The target is a potential cupin domain protein from bacteria.

Target sequence: MADEKIFISNLNDATWDQHGPERIAIGANPDLRFCYLVDANLHQSHGLSVGCLVIPVGSALPPHIHAPQEVYFIKAGSGLMLMANDQTRAVTAHDVVYIPPGEEHGIQNNGDVPLEIIWMFPTDSWKDIDYTYLDR

Starting nanobody (VHH), numbered sequentially along the chain: QLQLVESGGGLVQAGGSMRLSCAASGTIVLYTMGWHRQAPGKQRELVAKIQFALSDLDDSVKGRFTISRDNTKNTVYLQMNSLKVEDTAVYYCAASRYLRDYPDYWGQGTQVTVSS

Folding the sequences together gives this model.
């Protein structure tokens, strides 16, 4: 029925989005910009979601959890992973970060350029993922 | 333990401007930062707060005051323009932990006196 075709996305052509009021009310940071590269809402796909997150200088993705595991590829910039028990760990460009299911994580841009992260989930769409922001 | 130190207060004539600064002893990126004021004989009241890029100001100061932050310097600012005698108070910097409604940390305060 539907033609199966290779789908090509380019980050330079991406449409950038931001969190809306309902997400902000539960803890999302309005400074963040993100886009989708592979996502069922863009093109028929299954079990893979890929996008890009940009964290401005001096901002952060706040501590949170979600059920699916996640991978970050640090495309550009540097940052400080925020982990359970107030632990932190520096990351820099080209690091890959594996985040287990349900693991507390966040990331602060403590550098001097935008922090750019390619994120990947084993879900059809980012919209399928419930975020819980944590009081720290 | 986050420590907050205000500066920039003093005497100013009505209609004038003043900028308050609040230096924090550590990272403030996840805190909701705010300015409160207490006039003699009155209760302490919220003037302005900022969380990430979102600011909220009391109606009595909207259009005259602006709150901003520089997370790389761990500093919060209150720019006060078109000052009125009724703005006379001790101004306190406050920080609320992420997702909290009430301040967890307070500065010592800085006096602002607006003369007519």
């Amino acid at each position: 029925m539907a033609d199966e075709k290779i789908f090509i996305s380019n980050l330079n052509d991406a449409t950038w989005d931001q969190h809306g009021p309902e997400r902000i009310a539960i803890g999302a940071n309005p400074d963040l910009r993100f886009c989708y590269l592979v996502d069922a809402n863009l093109h028929q796909s299954h079990g893979l979601s890929v996008g890009c997150l940009v964290i401005p200088v001096g901002s952060a993705l706040p501590p949170h959890i979600h059920a699916p595991q996640e991978v970050y590829f640090i495309k550009a910039g540097s940052g400080l992973m925020l982990m359970a028990n107030d632990q932190t760990r520096a990351v820099t460009a080209h690091d890959v970060v594996y985040i287990p299911p349900g693991e507390e994580h966040g990331i602060q841009n403590n550098g001097d350029v935008p922090l750019e992260i390619i994120w990947m989930f084993p879900t059809d769409s980012w919209k399928d993922i419930d975020y819980t922001y944590l009081d720290r | 333990q986050l420590q907050l130190v205000e500066s920039g207060g003093g005497l100013v004539q009505a209609g004038g401007s003043m900028r308050l600064s609040c230096a924090a002893s550590g990272t403030i990126v996840l805190y909701t930062m705010g300015w409160h004021r207490q006039a003699p004989g009155k209760q302490r009241e919220l003037v302005a707060k900022i969380q990430f890029a979102l600011s909220d100001l009391d109606d009595s100061v909207k259009g005259r005051f602006t709150i901003s932050r520089d997370n790389t310097k761990n500093t919060v600012y209150l720019q006060m323009n078109s000052l009125k005698v009724e703005d006379t108070a001790v101004y306190y910097c406050a920080a609320s932990r992420y997702l909290r409604d009430y301040p967890d940390y307070w500065g010592q305060g800085t006096q602002v006196t607006v003369s007519s």

All structures and effects on binding described here are predicted by computation rather than measured at the bench.

## Tyr98Met

The first substitution, Tyr98Met in the binder's CDR3, is expected to hurt binding severely. In the starting design, Tyr98 donates or accepts a hydrogen bond at the backbone of target Gly27 and lies against target Gly27, Pro62, Tyr133 and Leu134. The mutant cannot be placed on the target with confidence, which suggests that a flexible hydrophobic chain is a poor replacement for the phenol ring.

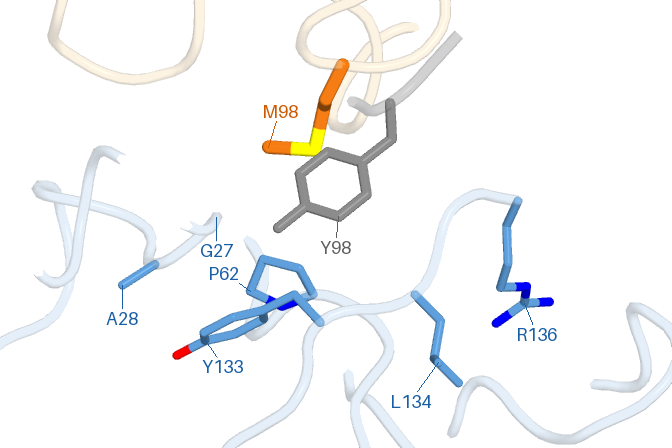
Tyr98Met laid onto the earlier design's pose, with the old side chain in gray, the new one in orange and target residues, including Gly27, Pro62 and Tyr133, in blue. Dashes in these pictures mark polar contacts in a single prediction; a bond that most other predictions lack is treated as absent in the text.

## Tyr98Glu

Tyr98Glu is also expected to hurt greatly relative to the starting design. No reliable binding arrangement emerges. Glutamate removes the ring and would bring a negative charge to the largely nonpolar surface of target Pro62, Tyr133 and Leu134, where shedding its water is probably costly.

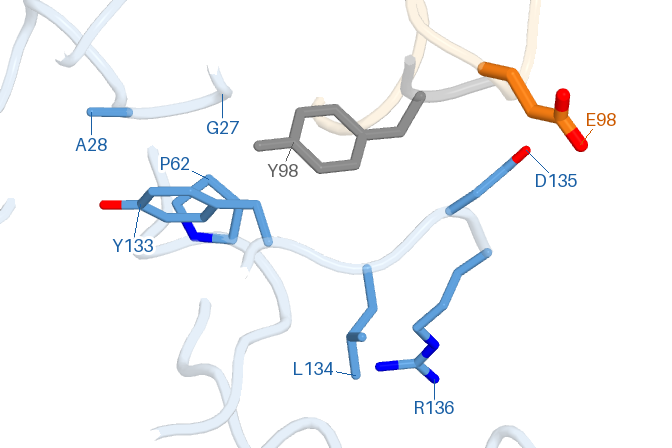
Tyr98Glu laid onto the earlier design's pose, beside target Gly27, Pro62, Tyr133 and Leu134.

## Leu99Phe

At the next CDR3 position, Leu99Phe is expected to hurt substantially. Leucine rests on the target loop formed by Tyr133, Leu134 and Asp135, whereas the mutant has no dependable docked structure. Hydrophobicity alone is apparently insufficient, and a rigid ring may be unable to follow the contour of this loop.

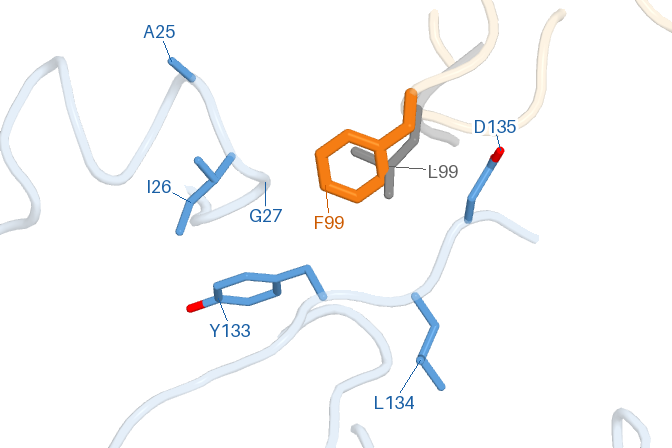
Leu99Phe near target Ile26, Gly27, Tyr133, Leu134 and Asp135.

## Phe52Leu

In CDR2, Phe52Leu is expected to hurt binding badly. The binder's phenylalanine covers target Asn29, Pro30 and Pro62, and with leucine the placement of the nanobody becomes uncertain. Proline rings stack well on aromatic faces, so the loss of such a face is a plausible cause.

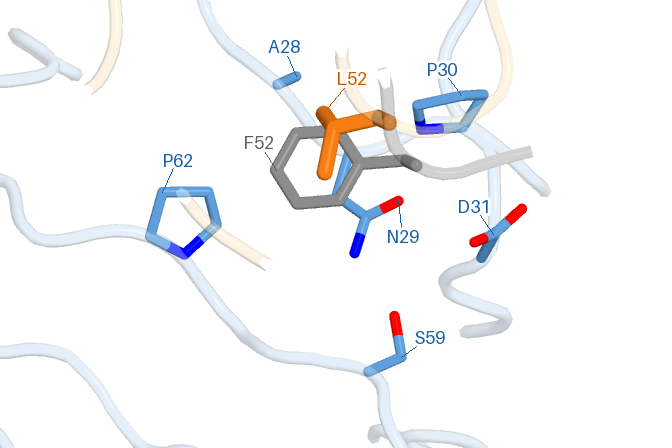
Phe52Leu among target residues including Asn29, Pro30 and Pro62.

## Phe52Trp

Phe52Trp is expected to help, and this mutant replaces the starting design as the incumbent, the best design so far. Tryptophan meets the same target residues as phenylalanine: Asn29, Pro30 and Pro62. Since the partners are unchanged, the gain may come from the broader indole ring covering them more fully.

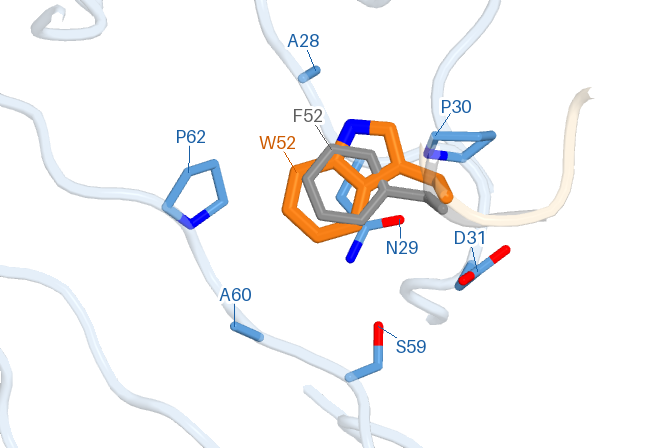
Phe52Trp with the surrounding target residues, including Asn29, Pro30 and Pro62.

## Pro103Thr

Added to the Trp52 incumbent, Pro103Thr in CDR3 is expected to help further. Neither proline nor threonine makes lasting contact with the target, so the contacts do not explain the gain. Releasing proline's restraint on the loop backbone is one possibility. The incumbent now carries Phe52Trp/Pro103Thr.

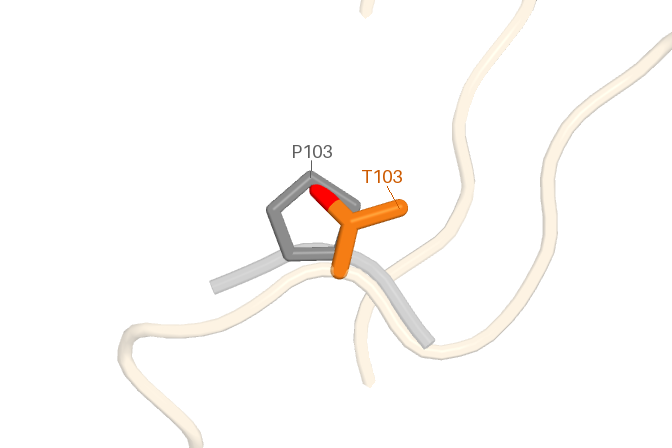
Pro103Thr, with no target residue near enough to be drawn.

## Trp52Gln

Trp52Gln is expected to hurt severely. The indole that lies on target Asn29, Pro30 and Pro62 gives way to a smaller, flexible amide, and no trustworthy complex is obtained. Read alongside the leucine mutant, this points to a need for aromatic surface at binder position 52.

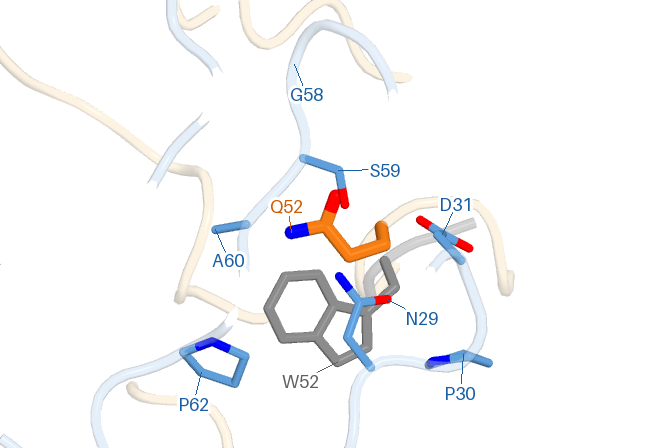
Trp52Gln laid onto the earlier design's pose, near target Asn29, Pro30 and Pro62.

## Leu99Pro

Compared with the incumbent, Leu99Pro is expected to hurt a great deal. The model no longer settles on a bound arrangement. Proline offers less reach toward target Tyr133, Leu134 and Asp135 than leucine and also restricts the CDR3 backbone, and either effect could be responsible.

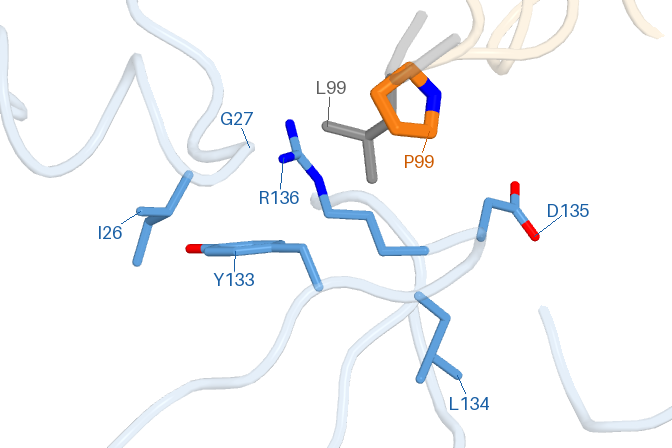
Leu99Pro beside target Ile26, Gly27 and the stretch from Tyr133 to Arg136.

## Arg100Tyr

The CDR3 substitution Arg100Tyr is expected to hurt. Arginine lies against target Asp135 and forms a salt bridge with it. Tyrosine stays in contact and makes a hydrogen bond to the same residue, but a neutral donor seems not to compensate for the lost pairing of opposite charges. The incumbent keeps Arg100.

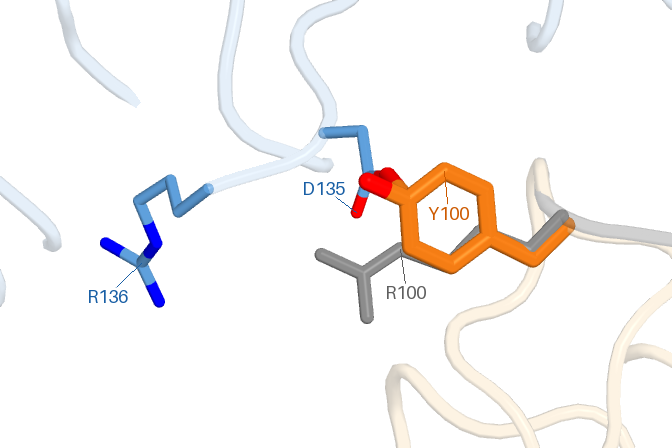
Arg100Tyr with target Asp135 and Arg136.

## Val29Gln

In CDR1, Val29Gln is expected to hurt heavily. The binder's valine sits against target Ser59, Ala60 and Gln108, all in strands, while the mutant's position on the target is unresolved. A longer, polar side chain may fit poorly where a compact nonpolar one lies close to the surface.

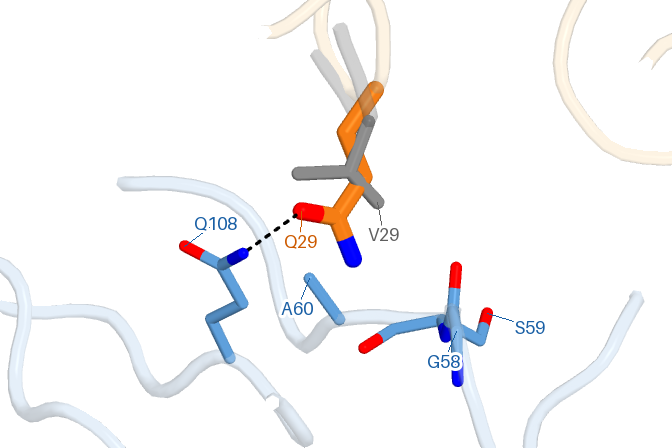
Val29Gln facing target Gly58, Ser59, Ala60 and Gln108.

## Tyr98Phe

Tyr98Phe is expected to hurt, although it removes only a hydroxyl group. In the incumbent, Tyr98 is hydrogen-bonded to the backbone of target Gly27 and touches both Gly27 and Pro62. Phenylalanine maintains no stable contact, and the neighbouring binder residue Leu99 loses its packing against target Tyr133 and Leu134. The hydroxyl therefore appears to anchor the ring and to help position the adjoining part of CDR3.

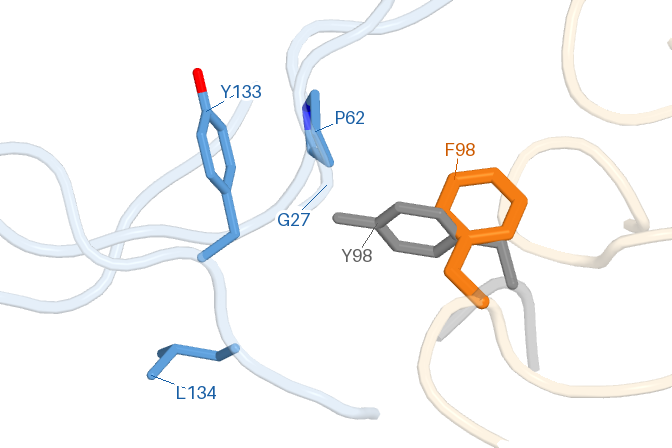
Tyr98Phe with target Gly27, Pro62, Tyr133 and Leu134.

## Leu99Arg

Leu99Arg is expected to leave binding essentially unchanged, and the incumbent retains leucine. Arginine preserves the packing against target Tyr133 and Asp135, gives up that against Leu134, and adds hydrogen bonds to the backbones of target Ile26 and Tyr133. Its flexible aliphatic stem probably stands in for part of the leucine, with the new polar contacts roughly offsetting what is lost.

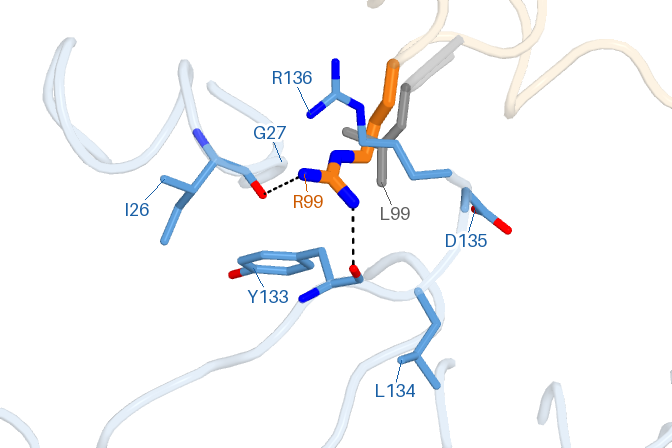
Leu99Arg among target residues including Ile26, Tyr133, Leu134 and Asp135.

## Leu99Glu

Leu99Glu is expected to hurt sharply. In place of leucine's seat on target Tyr133, Leu134 and Asp135, there is no convincing bound structure. Unlike arginine, glutamate cannot donate hydrogen bonds to backbone carbonyls, and its charge may be repelled by target Asp135.

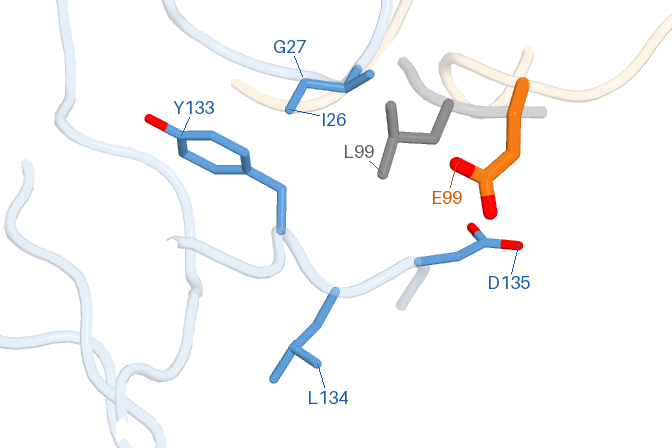
Leu99Glu near target Ile26, Gly27, Tyr133, Leu134 and Asp135.

## Ala53Ser

In CDR2, Ala53Ser is expected to help greatly. Ala53 makes a backbone hydrogen bond to target Asp31 in the starting design, but only grazes that residue in the incumbent. With serine, the backbone bond returns and the side chain also hydrogen-bonds to Asp31. A short hydroxyl donor suits a carboxylate and plausibly holds the binder's backbone within reach of it. The incumbent becomes Phe52Trp/Ala53Ser/Pro103Thr.

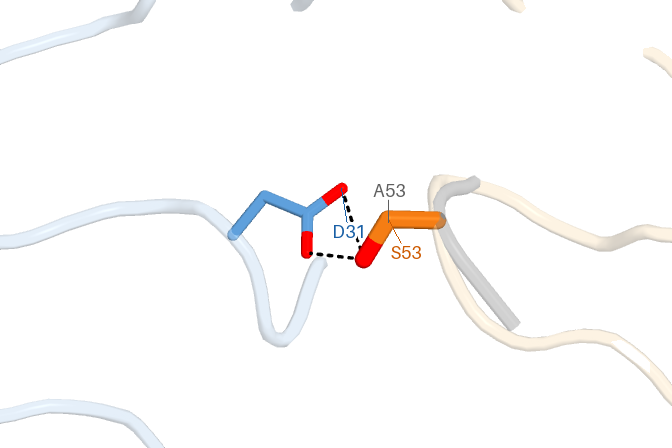
Ala53Ser beside target Asp31.

## Ser53Asn

Against this new incumbent, Ser53Asn is expected to hurt. Asparagine touches target Asp31 and still hydrogen-bonds to it through its side chain, but the backbone bond disappears. The longer side chain may hold the main chain too far from the carboxylate, so the donor's length seems to matter.

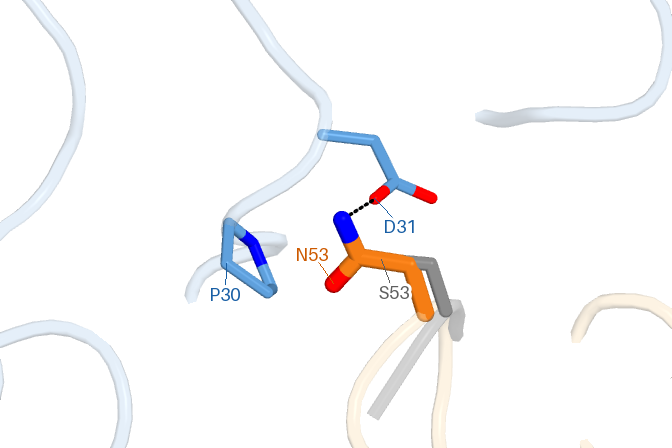
Ser53Asn with target Pro30 and Asp31.

## Val29Tyr

Val29Tyr is expected to hurt by a wide margin. Tyrosine keeps valine's contacts with target Ala60 and Gln108 and gains a hydrogen bond to Gln108, but no longer rests on Ser59. The ring is probably too bulky to let CDR1 sit closely against these strands, a cost that the added bond does not repay.

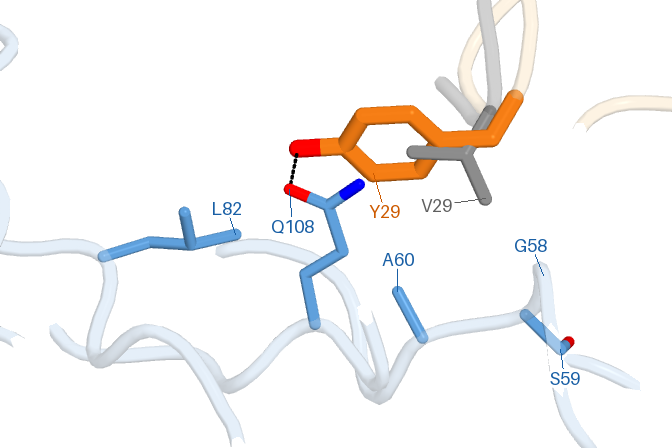
Val29Tyr with target Gly58, Ser59, Ala60, Leu82 and Gln108.

## Val29Leu

Val29Leu is expected to hurt, though less than glutamine or tyrosine at this position. Leucine contacts target Ser59, Ala60 and Gln108 just as valine does, so the contacts alone do not account for the difference. Every replacement tried here is longer than valine, which suggests a close fit with little room to spare.

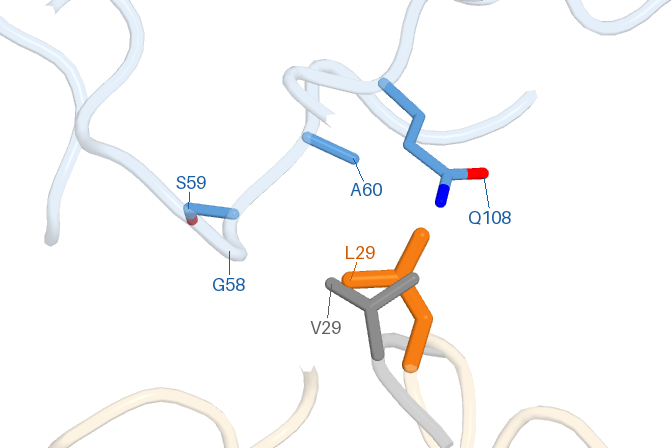
Val29Leu facing target Gly58, Ser59, Ala60 and Gln108.

## The resulting design and the target's preferences

The best design of the series is Phe52Trp/Ala53Ser/Pro103Thr, which is predicted to bind far better than the starting nanobody.

Final sequence: QLQLVESGGGLVQAGGSMRLSCAASGTIVLYTMGWHRQAPGKQRELVAKIQWSLSDLDDSVKGRFTISRDNTKNTVYLQMNSLKVEDTAVYYCAASRYLRDYTDYWGQGTQVTVSS

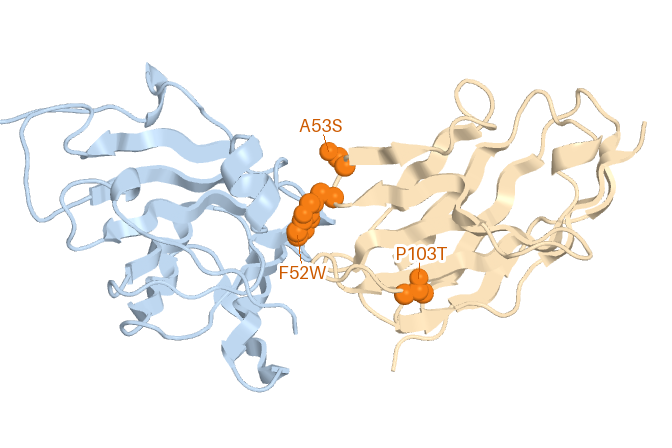
The whole final complex, with the target in pale blue, the binder in pale orange and the side chains that differ from the start as orange spheres.

The final interface is modelled with confidence and lies mostly on target loops. Several binder positions that are never varied contribute to it: Leu30 rests on target Pro62 and Pro63, Leu54 on target Pro30, and Thr27 hydrogen-bonds to target Gln108. The binder's framework residue Asn71 bonds to the backbone of target Gly58, and its Arg97 to the backbone of target Arg136, although this brings like charges close together. How much each of these matters is untested.

In CDR2, the predictions favor a broad aromatic side chain at position 52 to cover target Asn29, Pro30 and Pro62, with tryptophan ahead of phenylalanine, and serine at 53 to engage target Asp31 through both backbone and side chain. In CDR1, they favor compact valine at 29. In CDR3, they favor tyrosine at 98 for its bond to target Gly27, leucine or arginine at 99 along target Tyr133 to Asp135, and positively charged arginine at 100 opposite Asp135. Threonine is preferred to proline at 103, despite making no steady contact.

The predictions disfavor longer side chains at binder position 29, nonaromatic ones at 52 and the longer donor asparagine at 53. They likewise argue against losing either the ring or the hydroxyl at 98, placing phenylalanine, proline or glutamate at 99, and giving up the salt bridge at 100.